# Antibody Fv variants against a Bacillus HTH merR-type domain-containing protein

Target, the HTH merR-type domain-containing protein from Bacillus (residues unprefixed): MDSYKLTKSDVIKIFNTTKETLRFYEEKGLVQPKVGKNNYRLYGNEDLQRISQIFFCKDMGFSIEEIDLVINKRNIINNMNTRI

Starting Fv (heavy chain H:, light chain L:, each numbered sequentially): VH: QVQLLESGGKLVKPGGSLRLSCAASGFISDDDMMIWIRQAPGKGLEWISYILELLDVEIYADSLMGRFTISRDNAKNSLYLQMNSLRTEDTAVYYCARYGLVNNENVPLHPALDHWGQGTLVTVSS VL: DIVMTQSPLSLPVTPGEPASISCRSSQSLLRSGGNERLEWYLQKPGQSPQLLIYLVKNRLSGVPDRFSGSGSGTDFTLKISRVEAEDAGVYYCMQTGHKQLTFGGGTKVEIK

Predicted starting complex, target first:
């Protein structure tokens, strides 16, 4: 039911954003959509929740750098706690 | 369904301390922003504090002058407000609320204050 | 902090008539991403507040379509096209477009 089914174009429309913004988020590791055939991005519910939360924090006046720093700190801690 | 229930409100003398609790039931994401809001008798709503786990921050209304501390225990699905150096003007009903992701017909997720507890009354009086 | 000013403070309305509530912010709520985080809440007598509208104009699921929000920048309006008895209560606007969250002072809607 909650399979990855939204394209990058769908997400751009839903959030009124740009492909450059989504590429930037992906490059930063803030959003990690599944990659399908021909390098096609597929966004699921978890990706949409994360994107929504990033935009909400930006709207409140938190910078993308502040968001990136906290998420990168969490990724480091999670990698230490999991059997990577 | 998400439900929030505040507790711990009681009569306290000025200068005293009190800890409020908010127990959550149902599904709440660790990343949801949890908020304390108060309402003095016959007055409007006043934001007190929020905790935003996505950014690992706690933010307080400037007017509190450091007297209150918000905390969250995700294992217990609970939010807390420690109130110190209480004053008569802190007399209010204290609400806990979730600023979580909601939907409408056109877009699946937008954050808003979609769940509020029933409130707990704190009275600060001699 | 951003001051949110509501008017009128009190609004007696005859059932079936329209109502209009104004909310003005001391600073623009427009953010660089084009969003204005302005929300409307209703507190019915003896109840906790409930969300009606978020992002200026989007009704929460289950909120009747007689409620509509509009505005931009510093000036926002909540309209009720045909007031019903159940709409009585205090309406609050709130901004969440800044780190310090602020509510308007409230508008009490009374059914006459």
């Amino acid at each position: 039911m909650d399979s990855y089914k939204l394209t990058k174009s769908d997400v751009i429309k839903i959030f009124n954003t740009t492909k450059e913004t989504l590429r930037f988020y992906e490059e930063k590791g803030l959003v990690q959509p599944k990659v399908g055939k021909n390098n096609y991005r597929l966004y699921g519910n978890e990706d949409l929740q994360r994107i929504s939360q990033i935009f909400f924090c930006k709207d409140m006046g938190f910078s993308i750098e502040e968001i990136d720093l906290v998420i990168n700190k969490r990724n480091i801690i999670n990698n230490m706690n999991t059997r990577i | 369904q998400v439900q929030l229930l505040e507790s711990g409100g009681k009569l306290v003398k000025p200068g005293g301390s009190l800890r409020l609790s908010c127990a959550a039931s149902g599904f709440i994401s660790d990343d949801d922003m949890m908020i304390w809001i108060r309402q003095a008798p016959g007055k409007g709503l006043e934001w007190i504090s929020y905790i935003l786990e996505l950014l690992d921050v706690e933010i307080y209304a400037d007017s509190l002058m450091g007297r209150f501390t918000i905390s969250r225990d995700n294992a217990k699905n609970s939010l807390y407000l420690q109130m110190n150096s209480l004053r008569t003007e802190d007399t209010a009903v204290y609400y806990c609320a979730r600023y979580g992701l909601v939907n409408n017909e056109n877009v699946p997720l937008h954050p808003a204050l979609d769940h509020w507890g029933q409130g707990t009354l704190v009275t600060v009086s001699s | 902090d951003i001051v949110m000013t509501q008017s009128p403070l009190s609004l007696p309305v005859t059932p079936g008539e329209p109502a209009s509530i104004s909310c003005r912010s001391s600073q623009s709520l427009l953010r660089s991403g084009g969003n204005e985080r302005l929300e409307w809440y209703l507190q019915k007598p003896g109840q906790s507040p409930q969300l009606l509208i978020y992002l200026v104009k989007n009704r929460l699921s289950g909120v009747p379509d007689r409620f509509s929000g509009s505005g931009s920048g510093t000036d926002f309006t909540l309209k009720i096209s045909r007031v019903e008895a159940e709409d009585a209560g205090v309406y609050y606007c709130m901004q969440t477009g800044h780190k310090q969250l602020t509510f308007g002072g409230g508008t009490k809607v009374e059914i006459k």

All structures and binding effects described here were computed and would need confirmation by experiment.

## L:R31K + L:K99R

The predicted effect of L:R31K + L:K99R on binding was favorable, and this variant became the baseline. L:K31 kept the arginine's hydrogen bond to the D59 backbone. L:R99, like the lysine, bonded to the M60 backbone and touched F62, but also lay against M60. Its broader charged group may have covered this patch better, although neither swap was tested alone.

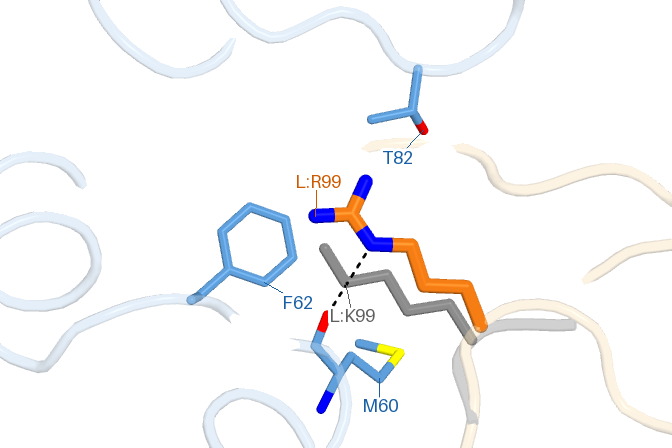
L:K99R near M60 and F62, with the old binder laid onto the new pose (old side chain gray, new one orange, target residues blue). These views use one predicted model apiece and draw its polar contacts as dashes; some don't hold up in repeat predictions, and the text doesn't count them.

## H:L109F + L:G97S

The variant bearing H:L109F + L:G97S was predicted to engage the target about as tightly as the baseline, which was retained. In a shifted pose, H:F109 kept the leucine's contact with L48 and exchanged I14 for Y4, apparently an even trade. L:S97, like the glycine, only grazed the target.

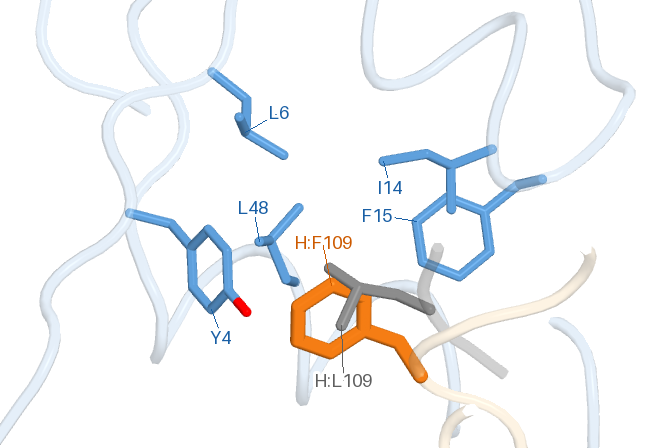
H:L109F among Y4, I14, F15 and L48.

## H:E58I + H:L109Y

H:E58I + H:L109Y left the modelled binder sticking much as before and was not carried forward. Heavy position 58 made no stable contact with either side chain. H:Y109 rested against I14 and L48 as the leucine had, and added a backbone hydrogen bond to S52. Gains at L:R99 came alongside losses at H:L52 and H:L54.

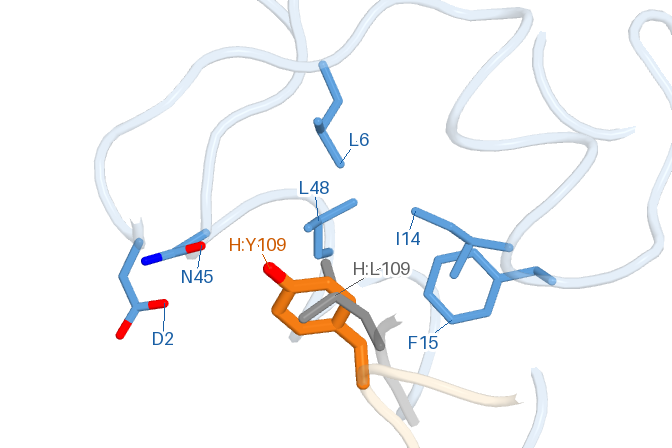
H:L109Y beside I14, F15 and L48.

## L:T96A + L:L101I

Upon L:T96A + L:L101I, the complex was predicted to form more readily, and both swaps entered the baseline. Light position 96 remained marginal, whereas L:I101 reached M60, which the leucine had not steadily touched. H:M33 also met M60, and H:H110 gained contact with F15 and a hydrogen bond to the I14 backbone. Closer nonpolar enclosure of M60 and this new foothold plausibly outweighed contacts lost at H:L52.

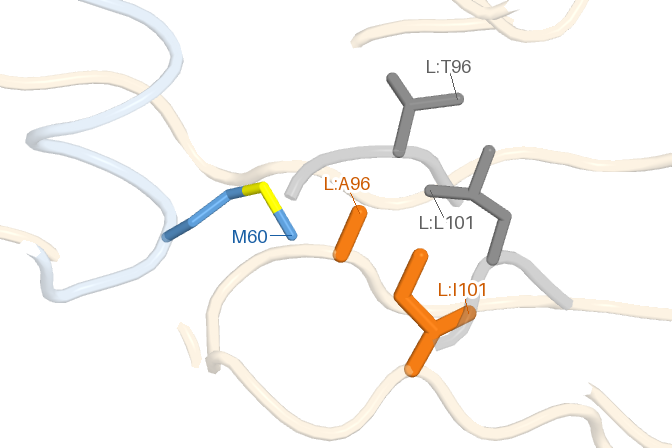
L:T96A + L:L101I around M60.

## L:R37Y

With L:R37Y, predicted engagement was impaired, so the baseline stood. The tyrosine still lay against F56 and D59, but a hydrogen bond replaced the arginine's salt bridge to D59. This acidic residue probably preferred a positive partner. Elsewhere, H:H110 lost its hold on I14 and F15.

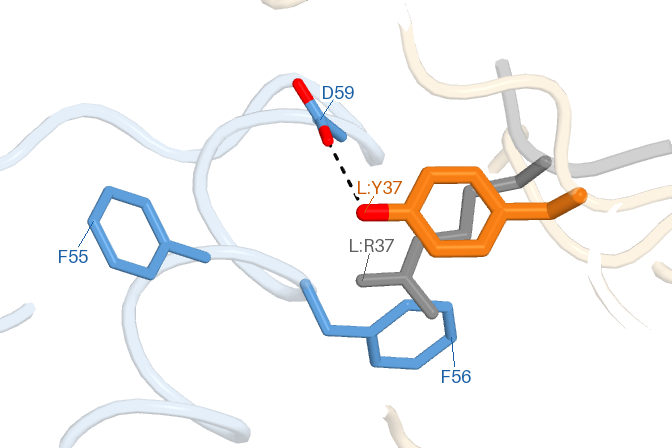
L:R37Y next to F55, F56 and D59.

## H:L54F + L:R37Y

Swapping in H:L54F + L:R37Y gave a weaker predicted binder than the baseline, and the pair was dropped. The D59 salt bridge again disappeared. H:L54 had touched R50, Q53 and I54, while the bulkier phenylalanine retained only I54. The ring may have fitted less well, but L:R37Y was unfavorable alone, so the cost of H:L54F remained uncertain.

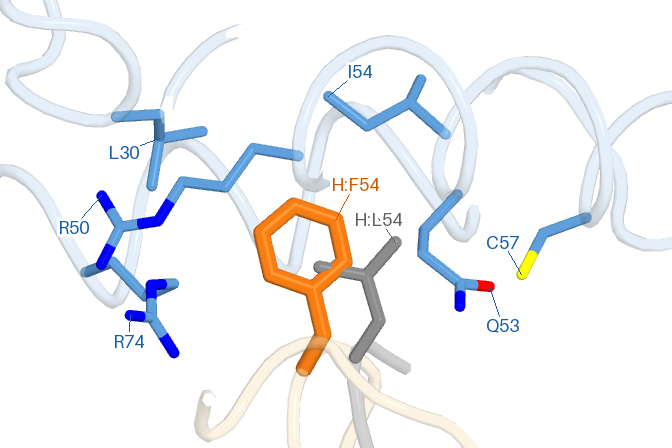
H:L54F near R50, Q53 and I54.

## H:P111F + L:H98D

The computed effect of H:P111F + L:H98D was essentially null, leaving the baseline unchanged. H:F111 extended the proline's F56 contact to S52 and Q53, while light position 98 still only brushed D59 and M60. H:L52 lost C57 and H:L54 lost R50 and I54, possibly cancelling any benefit from the larger ring.

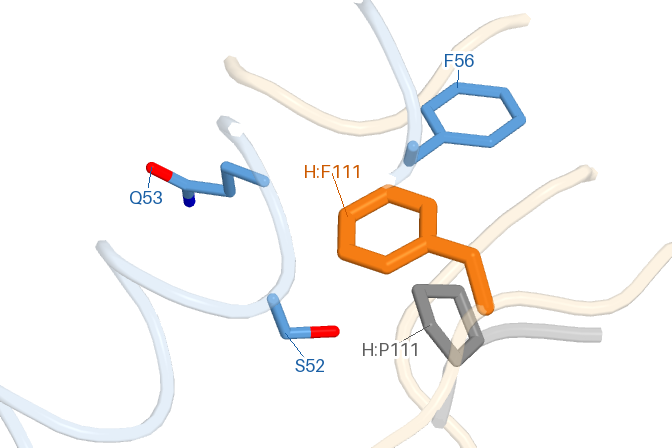
H:P111F beside S52, Q53 and F56.

## H:S29R + H:D56Y

The binder bearing H:S29R + H:D56Y was expected to hold the target about as tightly as the baseline and was not adopted. H:R29 preserved the serine's hydrogen bond to Q49 and also leaned on that residue. H:Y56 settled against V70 and R74, which the aspartate had scarcely reached. The contacts did not explain why these additions brought no gain.

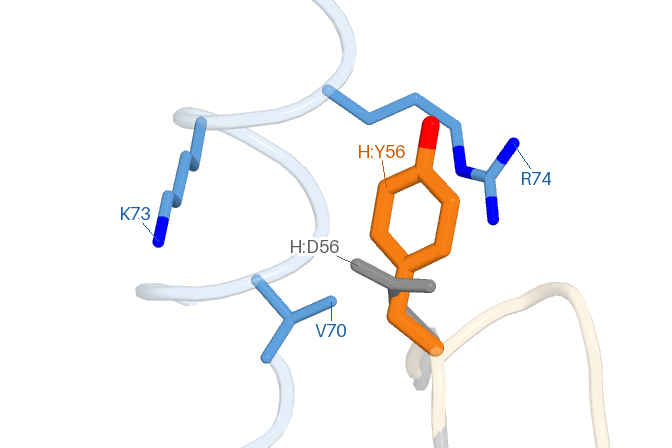
H:D56Y near V70, K73 and R74.

## H:D31G + L:G97S

H:D31G + L:G97S made the modelled binder stick less tightly, and the baseline was kept. Glycine removed the aspartate's salt bridge to R50 and its packing against Q53, offering only a backbone hydrogen bond to Q53. H:H110 also lost its bond to I14. L:S97 remained peripheral and had appeared in a neutral variant, making H:D31G the likelier cause.

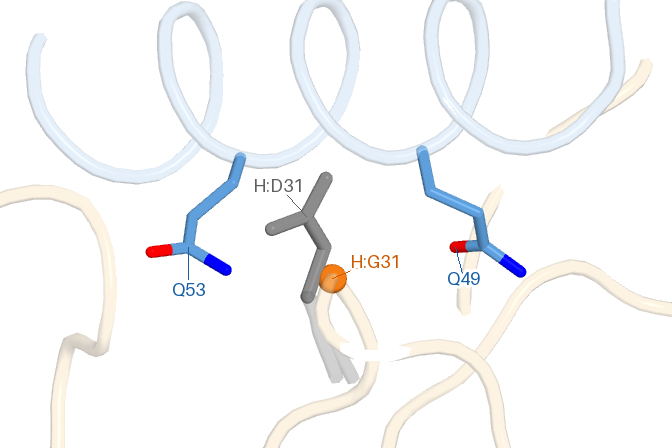
H:D31G near Q49 and Q53, with the old binder laid onto the new pose.

## L:A96W + L:H98W

Upon L:A96W + L:H98W, the complex was computed to form less readily, and neither swap was kept. L:W96 reached F56, whereas the alanine had only skimmed D59 and M60. L:W98 stayed marginal. Both H:M33 and H:Y50 lost M60, and H:H110 lost its I14 bond, suggesting that the added bulk disturbed the surrounding fit.

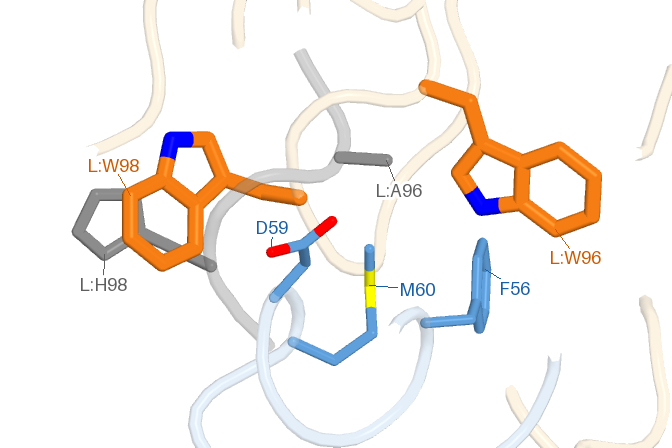
L:A96W + L:H98W with F56, D59 and M60.

## H:L109Y

When the binder took on H:L109Y alone, predicted engagement was preserved, and the baseline kept its leucine. The tyrosine retained L48 and met F15, giving up the Y4 contact and the backbone hydrogen bond to S52. Together with the earlier variants at this position, this suggested a hydrophobic patch that accepted leucine or an aromatic ring about equally.

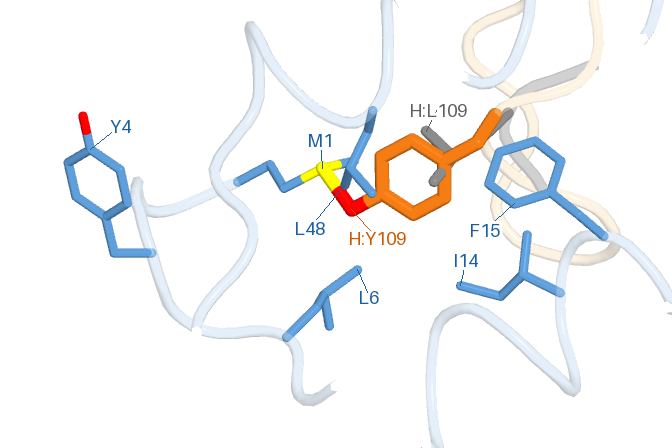
H:L109Y among Y4, F15 and L48.

## L:N35I + L:R99Y

Swapping in L:N35I + L:R99Y produced a far weaker predicted binder, which was discarded. L:N35 had made a backbone hydrogen bond to D59, but the isoleucine found no lasting contact. L:R99 had bonded to the M60 and G61 backbones, touched F62 and formed a salt bridge with E66, whereas the tyrosine merely rested against M60 and M80. Loss of this polar network probably drove the large decline, although the swaps were not separated. H:H110 also released I14 and F15.

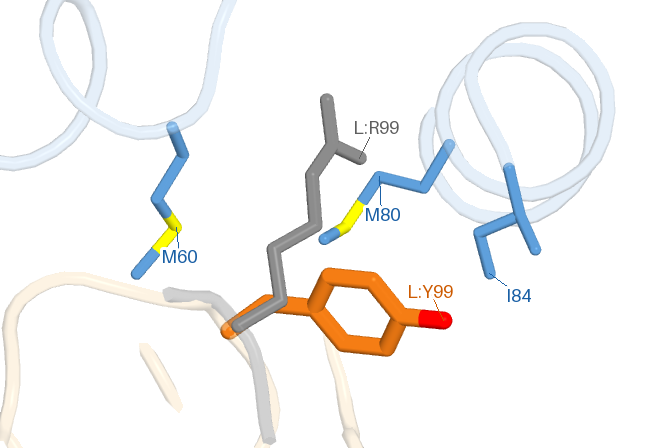
L:R99Y near M60 and M80, with the old binder laid onto the new pose.

## H:E53Y + L:G33Y

The predicted effect of H:E53Y + L:G33Y was about neutral, so the baseline remained. H:Y53 kept the backbone hydrogen bond to R74 and added packing against it. L:Y33 reached T18, where the glycine had only grazed N16. These added contacts may have been too exposed to contribute much.

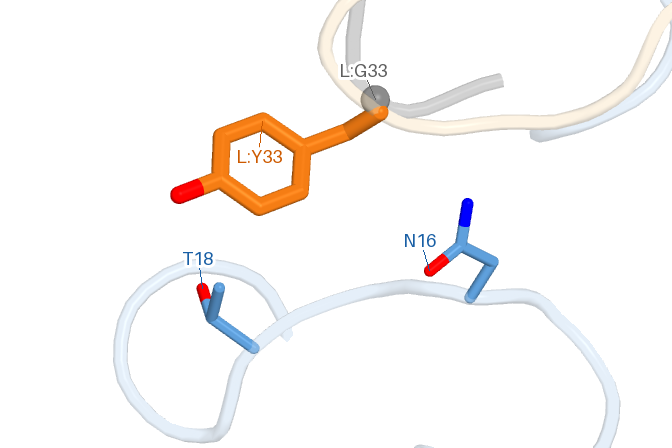
L:G33Y beside N16 and T18.

## H:S29L + H:Y50L

The variant bearing H:S29L + H:Y50L was modelled to engage about as tightly as the baseline and was set aside. H:L29 could not replace the serine's hydrogen bond to Q49, and H:L50 contacted F56 instead of M60 and F62. The pose shifted, and new contacts with Q53 and F56 elsewhere may have compensated.

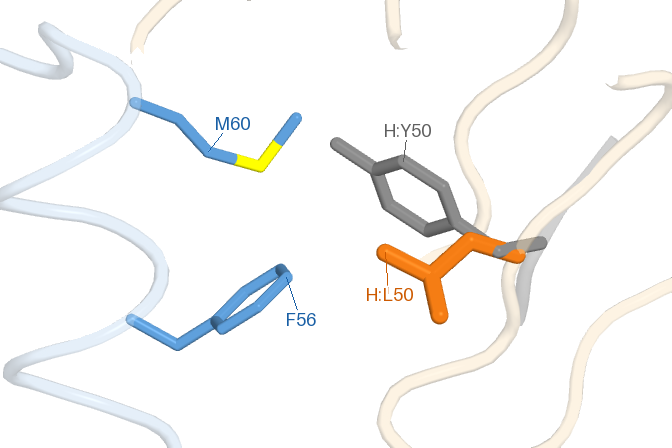
H:Y50L near F56 and M60, with the old binder laid onto the new pose.

## H:D32I

H:D32I made the binder stick more tightly in the prediction, and it joined the baseline. The aspartate had made only glancing contact with Q49 and Q53, whereas the isoleucine nestled against Q53 and F56. A branched nonpolar side chain probably suited the F56 ring better than a carboxylate, which is costly to shield from water. H:L52 also gained F56 and F62, and H:L54 gained C57.

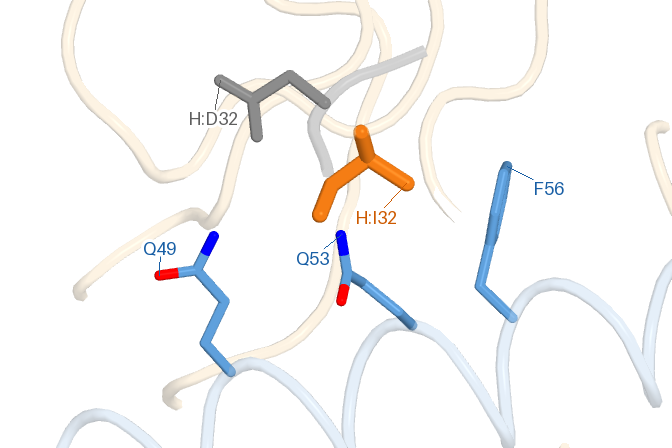
H:D32I beside Q49, Q53 and F56.

## Combined swaps and target preferences

The best design carried H:D32I + L:R31K + L:T96A + L:K99R + L:L101I. It was predicted to bind far better than the starting Fv, with moderate confidence in the modelled interface.

Final Fv: VH: QVQLLESGGKLVKPGGSLRLSCAASGFISDDIMMIWIRQAPGKGLEWISYILELLDVEIYADSLMGRFTISRDNAKNSLYLQMNSLRTEDTAVYYCARYGLVNNENVPLHPALDHWGQGTLVTVSS VL: DIVMTQSPLSLPVTPGEPASISCRSSQSLLKSGGNERLEWYLQKPGQSPQLLIYLVKNRLSGVPDRFSGSGSGTDFTLKISRVEAEDAGVYYCMQAGHRQITFGGGTKVEIK

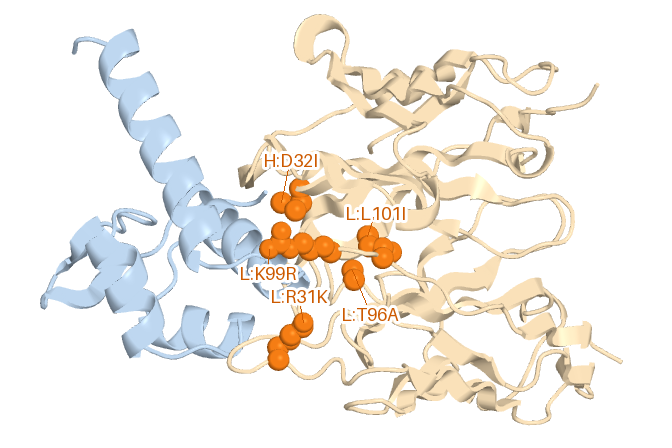
The whole final complex, with the target pale blue, the binder pale orange and side chains that differ from the start as orange spheres.

The predictions favored close nonpolar coverage of F56, C57, M60 and F62. Medium-sized hydrophobic side chains supplied much of it: H:I32 at F56, H:M33 and L:I101 at M60, and H:L52, H:L54 and H:L55 around C57. Heavy position 109 covered L48 about equally well with leucine, phenylalanine or tyrosine.

Around that core, the predictions favored positive side chains opposite the target's acids, with L:R37 at D59 and L:R99 at E66, supported by hydrogen bonds from L:K31 and L:N35 to D59. The bond from H:H110 to the I14 backbone was lost in every weaker variant, so it may have marked a well-seated pose. Aspartate also seemed preferable to glycine at heavy position 31, although its R50 salt bridge was absent from the final model.

The predictions argued against replacing either of those arginines with tyrosine, or placing tryptophans at light positions 96 and 98 together, though only L:R37Y was isolated. No variant that introduced an aromatic ring improved predicted binding. The favored binder instead fitted aliphatic side chains against F56 and M60 while keeping its salt bridges to D59 and E66.